Designing a minibinder against methylated-DNA--protein-cysteine methyltransferase

The site on this methylated-DNA--protein-cysteine methyltransferase, from the Terrabacteria group, posed a problem of mixed chemistry. Two arginines and several polar groups shared its helices and loops with small nonpolar residues, so a binder had to cover greasy surface without stranding charges or hydrogen-bonding groups. Every structure and binding outcome described here was computed rather than measured.

Target sequence: MTSFGLLESPVGVIGIESDGTAITRVTWTTSIPASGADTVLSAALEQLGAYFSGDLTTFDVPIDLGRQTPVTRAVLETLYETVGHGESITYGELAARSGTEVPARAIGSIMGANPIPLIVPCHRVVAGDGLGGYSGGAPGEGLATKRWLLEHEGVLPRSLF

Starting 88-residue binder: MSERERKKELLRELVEEFKEEFFEDEEEGEEAKELLFVAGTQFIDYPEMKDDVLKEFEEFVLRDFFEGDPEKLERAKEKFREILEKLQ

Structure prediction before any mutation:
């Protein structure tokens, strides 16, 4: 049974998908109406709300990345398990930490493939000389969303404007 | 030489051919070779995941390189599939 929930946030409307036992997708689309209900979805909606309010720094919901190539799974799991709220990591450092021996460019593609952004924190992966890219956020809003998330988490200093 | 090593040597030749066919810029072509070699090696080591390797590379690598040129994108996808078939 698949359930889908919507959450309004400072970075747009966020859709969350659950299979009844785990969160399987997070997305910025508004074209899929909310449907179904389950306790995992309810917990994820509550935790994401608390995250955006500044009241939660660690998510505690089951996730399922689905079917992934071994390299992509290793990188996403390393990111999820080792780069916490208020931290960041470069593309090259994540490649090395994951033990996959892929070039830093492959990390960028893998971040684009992340099915569960926010909870699996691809926004925390940055370039050595800047933010790098970001596929999350509303259309055209990716880098602004990434910057907002990093400022929200205290990785970047907050702009007064 | 092991079968894995033989397939990796073939893959090195195939990624060079792919670069020469699809890229005029040397630096961009070298990046594409590296990404294709990673994808091909995953297929060599996990052939049961062929469809997952195809989806990942086509959607998250080839589309990025050839956005705005749908004919070239489709030719690149076809070539990548042929490369994987040669590695079987």
């Amino acid at each position: 049974m698949t359930s889908f929930g919507l959450l309004e946030s400072p970075v747009g409307v966020i859709g969350i998908e659950s299979d009844g036992t785990a969160i399987t997708r997070v997305t910025w689309t508004t074209s899929i109406p909310a449907s179904g209900a389950d306790t995992v979805l309810s917990a994820a909606l509550e935790q994401l709300g608390a995250y955006f309010s500044g009241d939660l720094t660690t998510f505690d919901v089951p996730i399922d990345l689905g079917r992934q190539t071994p390299v992509t799974r290793a990188v996403l799991e390393t990111l999820y398990e080792t780069v916490g709220h208020g931290e960041s990591i470069t593309y090259g450092e994540l490649a090395a930490r994951s033990g996959t021996e892929v070039p830093a460019r492959a990390i960028g593609s893998i971040m684009g493939a992340n099915p569960i952004p926010l909870i699996v924190p691809c926004h925390r992966v940055v370039a050595g000389d800047g933010l790098g890219g970001y596929s999350g956020g509303a259309p055209g809003e990716g880098l602004a969303t990434k910057r907002w998330l990093l400022e929200h988490e205290g990785v970047l200093p907050r702009s007064l404007f | 030489m092991s079968e894995r090593e033989r397939k990796k040597e073939l893959l090195r030749e195939l990624v060079e051919e792919f670069k020469e066919e699809f890229f005029e810029d040397e630096e961009e072509g070298e990046e594409a070779k590296e990404l294709l070699f990673v994808a091909g090696t995953q297929f060599i080591d996990y052939p049961e995941m062929k469809d997952d390797v195809l989806k990942e590379f086509e959607e998250f690598v080839l589309r990025d390189f050839f956005e705005g040129d749908p004919e070239k994108l489709e030719r690149a996808k076809e070539k990548f599939r042929e490369i994987l078939e040669k590695l079987q």

In the binder's second helix, Glu31 formed a salt bridge with target Arg105, Leu35 lay against Arg105 and Ala106, Val38 touched Val102, and Gln42 hydrogen-bonded to Thr69 and the Val71 backbone. Binder loop residues Tyr46 and Met49 met target Pro70. From the third helix, Asp52 paired with target Arg67, Glu56 hydrogen-bonded to Thr69 and Thr72, Phe60 covered Ser109, Gly112 and Ala113, and Asp64 and Phe65 engaged Arg105. All substitutions below were in the binder, each variant being built on and compared with the best design so far.

Val38Trp + Glu56Ser raised predicted affinity and became the best design so far. Where valine had reached only target Val102, the indole spread across Val102, Pro103, Ala106 and Ile110. Ser56 gave up the glutamate's hydrogen bonds to the target threonines and only grazed Ser109 and Ala113, while binder Glu34 gained a salt bridge to Arg105. The wider nonpolar contact probably outweighed the losses, though the substitutions were not tested separately.

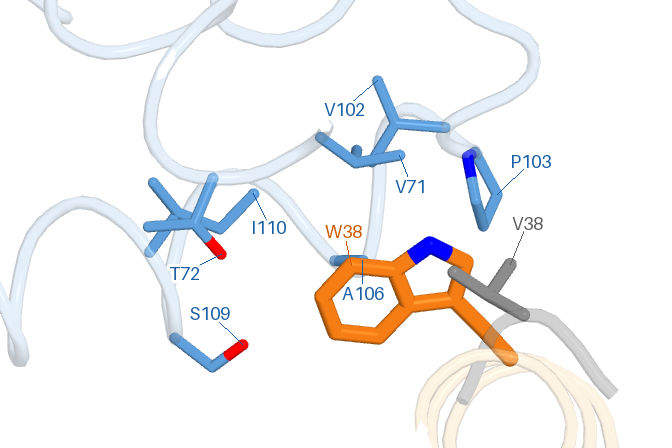
Val38Trp beside Val102, Pro103, Ala106 and Ile110, with the old side chain gray, the new one orange and target residues blue. Only one of the repeated predictions is pictured each time, with dashes for its possible hydrogen bonds; some don't hold up in repeat predictions, and the text doesn't count them.

Glu34Arg + Glu48Tyr lowered predicted affinity and was dropped. Glu34 had touched target Pro103 and paired with Arg105, whereas arginine held no steady contact, plausibly repelled by the like charge. In the binder loop, Tyr48 leaned on target Arg67 in place of a backbone hydrogen bond, and binder Asp52 lost its salt bridge to that arginine.

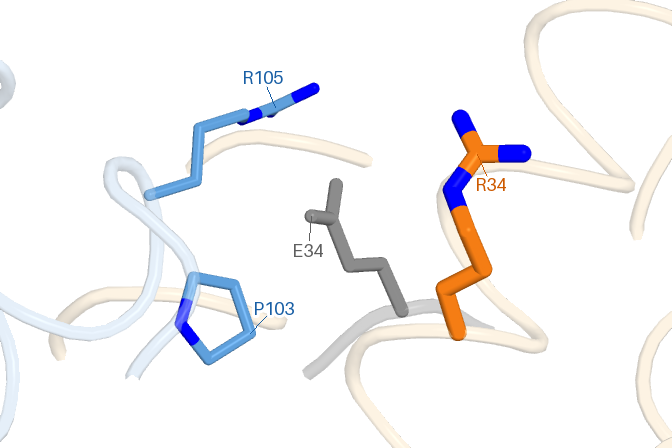
Glu34Arg with target Pro103 and Arg105.

With Glu31Ile + Glu34Gly, predicted affinity fell sharply, and the complex could not be modelled reliably. Both glutamates had contacted target Arg105, so the variant removed two negative charges beside it. Glycine may also have weakened the helix.

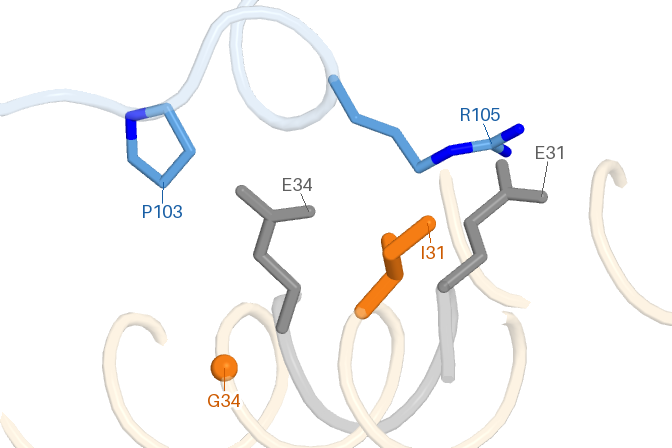
Glu31Ile + Glu34Gly near target Pro103 and Arg105.

Gln42Leu + Met49Thr gave lower predicted affinity, with an uncertain binding arrangement. Leucine could not reproduce the hydrogen bond from Gln42 to target Thr69, and threonine offered less reach than the methionine that had lain along Arg67, Gln68 and Thr69. Either could have mattered.

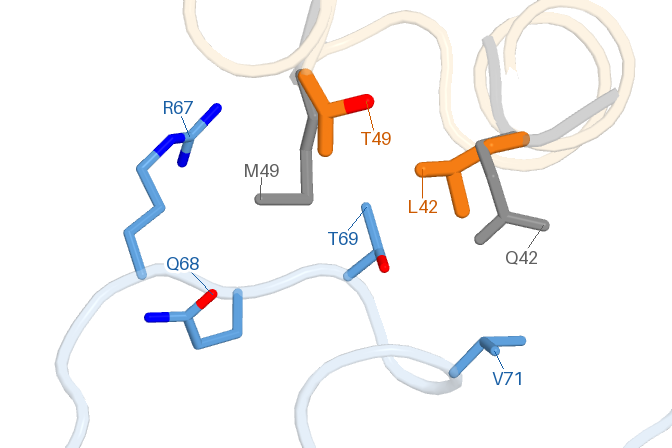
Gln42Leu + Met49Thr laid onto the earlier design's pose, with target Arg67, Gln68, Thr69 and Val71.

Predicted affinity was lower for Leu35Glu + Phe60Tyr. Glu35 only brushed target Arg105 and Ala106, against which leucine had packed, and formed no salt bridge. Tyr60 kept the contact with target Gly112 but lost Ser109 and Ala113. Thinner packing at both positions was the likely cost.

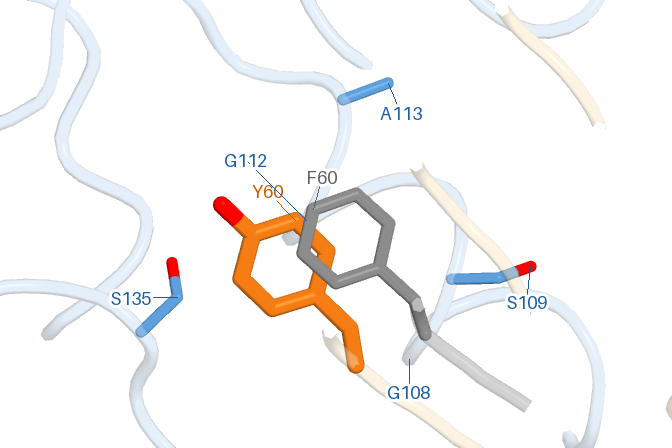
Phe60Tyr with target Ser109, Gly112 and Ala113.

Asp52Glu + Phe60Gln had higher predicted affinity and took over as the best design so far. The longer Glu52 kept the salt bridge to target Arg67 and also packed against it. Gln60 covered Ser109, Gly112 and Ala113 as phenylalanine had, and added a hydrogen bond to the Gly112 backbone. That target surface apparently did not need an aromatic ring.

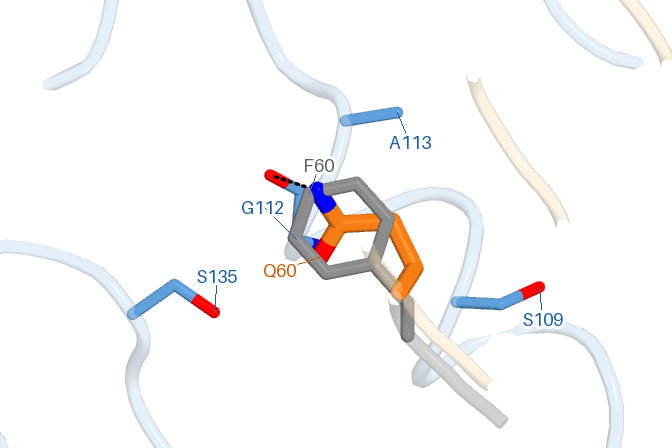
Phe60Gln with target Ser109, Gly112, Ala113 and Ser135.

Trp38Leu + Met49Gln left predicted affinity far lower, with no dependable model of the complex. Leucine was probably too small to span the target patch from Val102 to Ile110 as tryptophan had. Glutamine put a polar tip where methionine had met target Arg67, Gln68 and Thr69, but this pair could not separate the two effects.

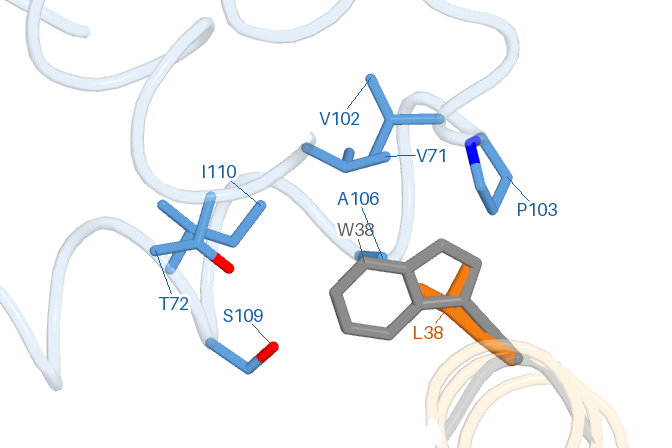
Trp38Leu laid onto the earlier design's pose, with target Val102, Pro103, Ala106 and Ile110.

For Tyr46Leu + Gln60Arg, predicted affinity dropped steeply and the binder's placement was uncertain. The first substitution removed the ring resting on target Pro70, a common favorable pairing. The second replaced the glutamine bonded to Gly112 with a long cation, perhaps unwelcome at a site already carrying arginines.

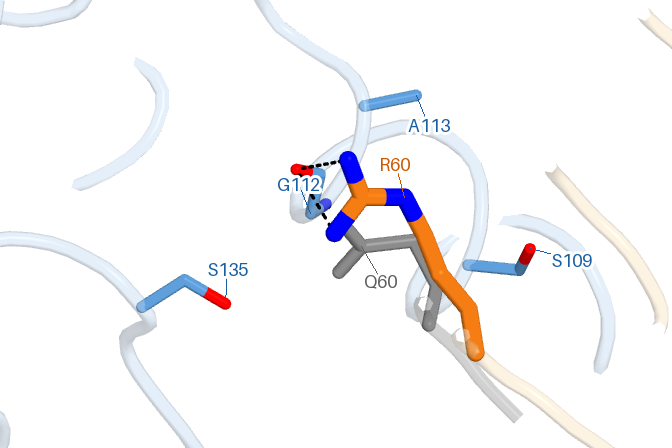
Gln60Arg with target Ser109, Gly112, Ala113 and Ser135.

Glu31Gln + Gln42Ala resulted in much lower predicted affinity. Gln31 still lay against target Arg105 but, being neutral, lost the salt bridge that glutamate now made. Ala42 kept neither the hydrogen bond to target Thr69 nor the packing on Val71. Two polar anchors had gone together, which probably explained the size of the fall.

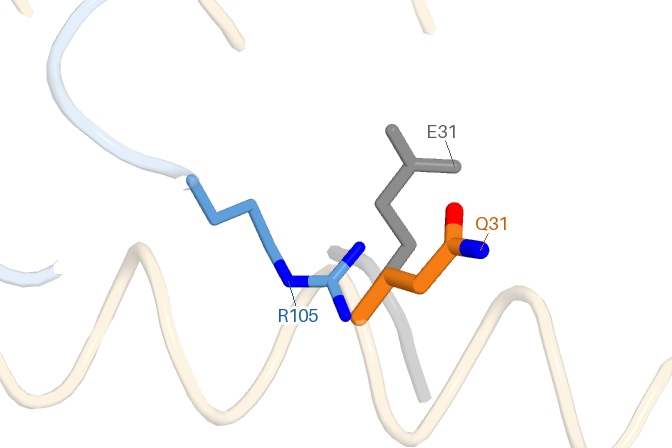
Glu31Gln beside target Arg105.

Leu35His + Trp38Met cut predicted affinity heavily and yielded no trustworthy complex. Leu35 and Trp38, a helical turn apart, had flanked target Ala106. A polar imidazole and a slender, flexible methionine presumably made a poorer cover for that surface.

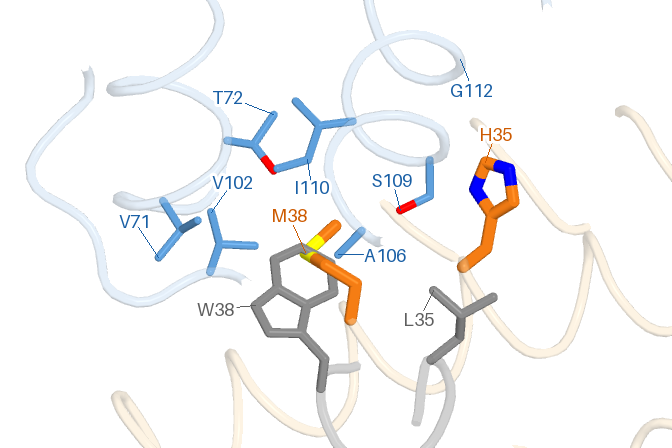
Leu35His + Trp38Met with target Val102, Ala106, Ser109 and Ile110.

Predicted affinity was far lower with Glu48Pro + Val61Ile, and no clear binding mode emerged. The Glu48 backbone had hydrogen-bonded to target Arg67, and proline, which is rigid and lacks an amide hydrogen, may have disturbed that loop. Val61 had scarcely reached target Ser109, so its contacts said little about isoleucine's effect.

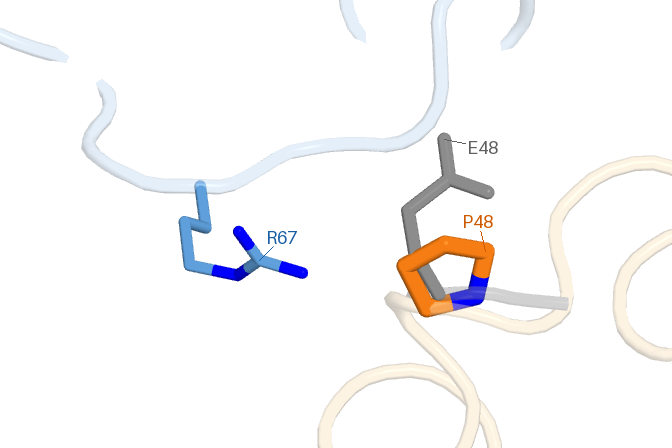
Glu48Pro beside target Arg67.

Leu35Tyr + Glu48Arg brought a large fall in predicted affinity, again without a reliable model. Tyrosine may have fitted poorly where leucine had sat against target Arg105 and Ala106. Arg48 reversed the charge at a position bonded through its backbone to target Arg67, inviting repulsion.

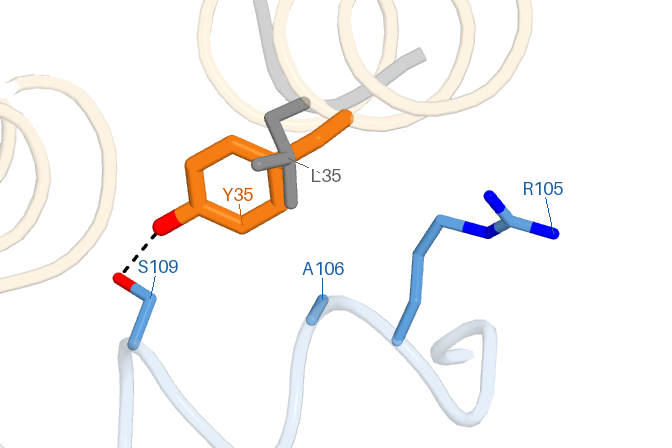
Leu35Tyr with target Arg105, Ala106 and Ser109.

With Glu31Tyr + Trp38Met, predicted affinity was much lower and the interface could not be placed confidently. The variant removed both the carboxylate paired with target Arg105 and the indole covering Val102, Pro103, Ala106 and Ile110. Methionine had now accompanied a steep fall with different partners, suggesting that it could not stand in for tryptophan.

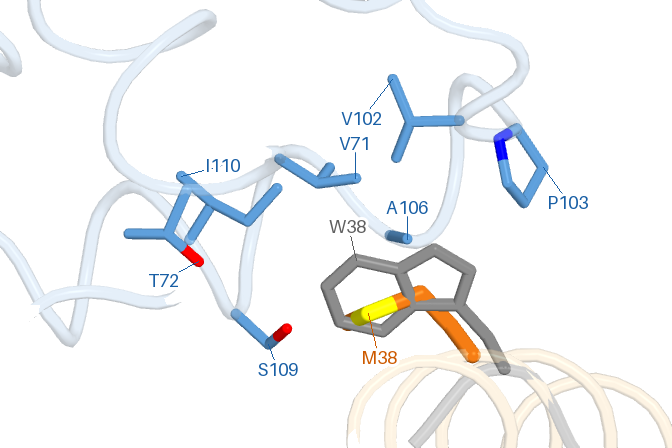
Trp38Met with target Val102, Pro103, Ala106 and Ile110.

Lys50Ala + Glu52Asn made predicted affinity far higher and became the best design so far. Lys50 had held no steady target contact, and alanine only skimmed Thr69. Asn52 surrendered the salt bridge to target Arg67, and binder Glu34 lost its own to Arg105. The gains came elsewhere: binder Val53 settled on target Ser109 and Ile110, and Leu35 reached Pro103. Shorter, neutral side chains may have let the third helix seat more closely, since the substituted residues' own contacts did not explain the rise.

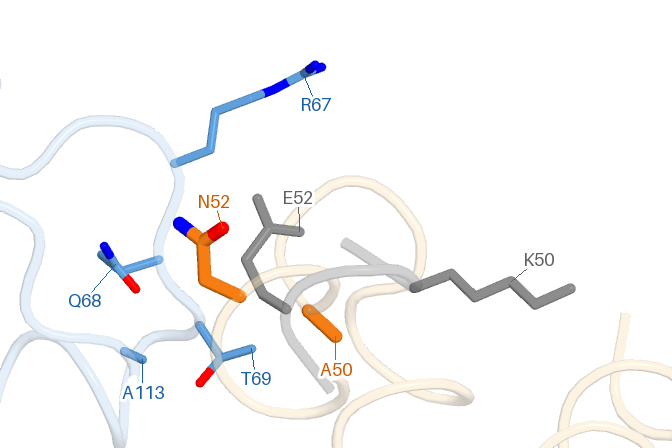
Lys50Ala + Glu52Asn, the old binder laid onto the new pose, with target Arg67, Gln68, Thr69 and Ala113.

Glu31Gln + Gln42Lys sent predicted affinity far lower and left the arrangement unresolved. It neutralized a salt-bridge partner of target Arg105 and put a cation where glutamine had packed against and hydrogen-bonded to Thr69. Lysine can donate hydrogen bonds, but its charge may have been costly to bury.

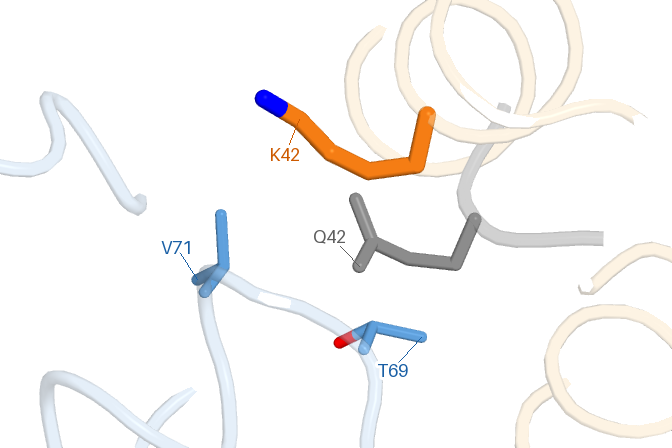
Gln42Lys with target Thr69 and Val71.

Glu31Gln + Val61Tyr reduced predicted affinity. Gln31 touched target Arg105 without a salt bridge, although binder Glu34 took up that role. Tyr61 lost valine's faint contacts with Arg105 and Ser109, while binder Leu35 slipped off target Pro103 and Val53 off Ile110. The fall was milder than when Glu31Gln had accompanied a change at position 42, hinting that Gln42 mattered in its own right.

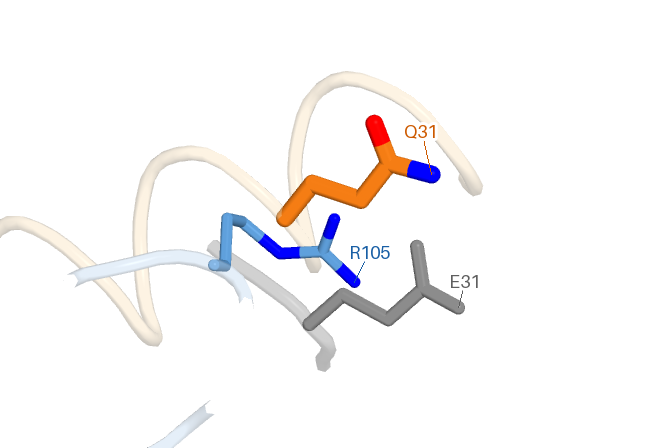
Glu31Gln next to target Arg105.

Predicted affinity rose with Met49Gln + Gln60Val, and both substitutions were kept. Gln49 packed on target Gln68 and Thr69 just as methionine had. Gln60, which by then hydrogen-bonded to target Ser135, gave way to a valine resting on Gly108, where the lack of a side chain may suit a compact nonpolar neighbor. The tolerance of Gln49 here suggested that Trp38Leu had driven the earlier fall, though the background had changed.

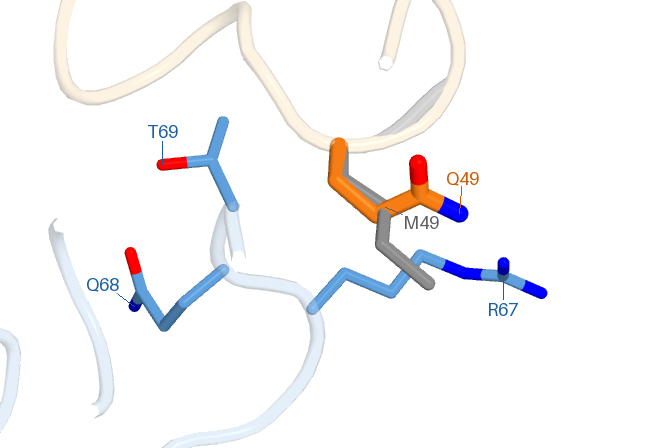
Met49Gln with target Arg67, Gln68 and Thr69.

This was the best design overall, with a confidently modelled interface and far higher predicted affinity than the start. It carried Val38Trp + Met49Gln + Lys50Ala + Asp52Asn + Glu56Ser + Phe60Val.

Final sequence: MSERERKKELLRELVEEFKEEFFEDEEEGEEAKELLFWAGTQFIDYPEQADNVLKSFEEVVLRDFFEGDPEKLERAKEKFREILEKLQ

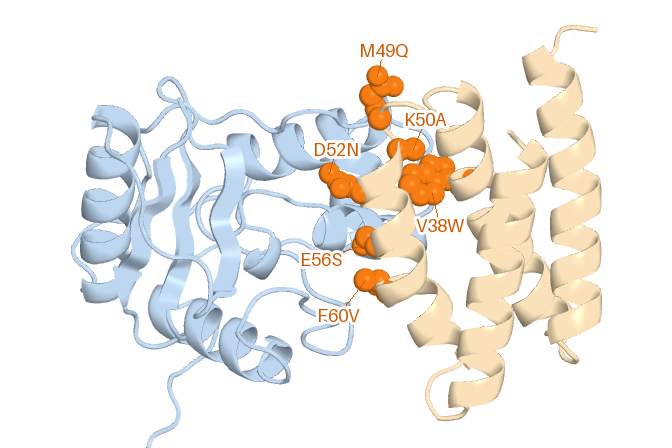
The whole final complex, target pale blue and binder pale orange, with side chains that differ from the start as orange spheres.

Because substitutions came in pairs, individual preferences remained inferences. In the binder's second helix, the predictions favored a broad tryptophan at 38 over target Val102, Pro103, Ala106 and Ile110, with leucine beside it at 35. They favored an acid at 31 for target Arg105, which binder Asp64 and Phe65 also engaged, and a neutral amide at 42 for Thr69. In the loop, Tyr46 covered target Pro70, and either methionine or glutamine at 49 lay along Gln68 and Thr69.

In the third helix, the predictions favored modest, uncharged side chains: Ala50 and Asn52, then Val53, Ser56 and Val60 against the target stretch from Gly108 to Ala113, with Ser56 bonded to the Ser109 backbone and Phe57 packed alongside. A salt bridge to target Arg67 appeared dispensable. The changes to avoid, judging by predicted affinity, were shrinking Trp38, replacing Glu31, Leu35 or Gln42, putting glycine at 34 or proline at 48, and adding positive charge at the interface.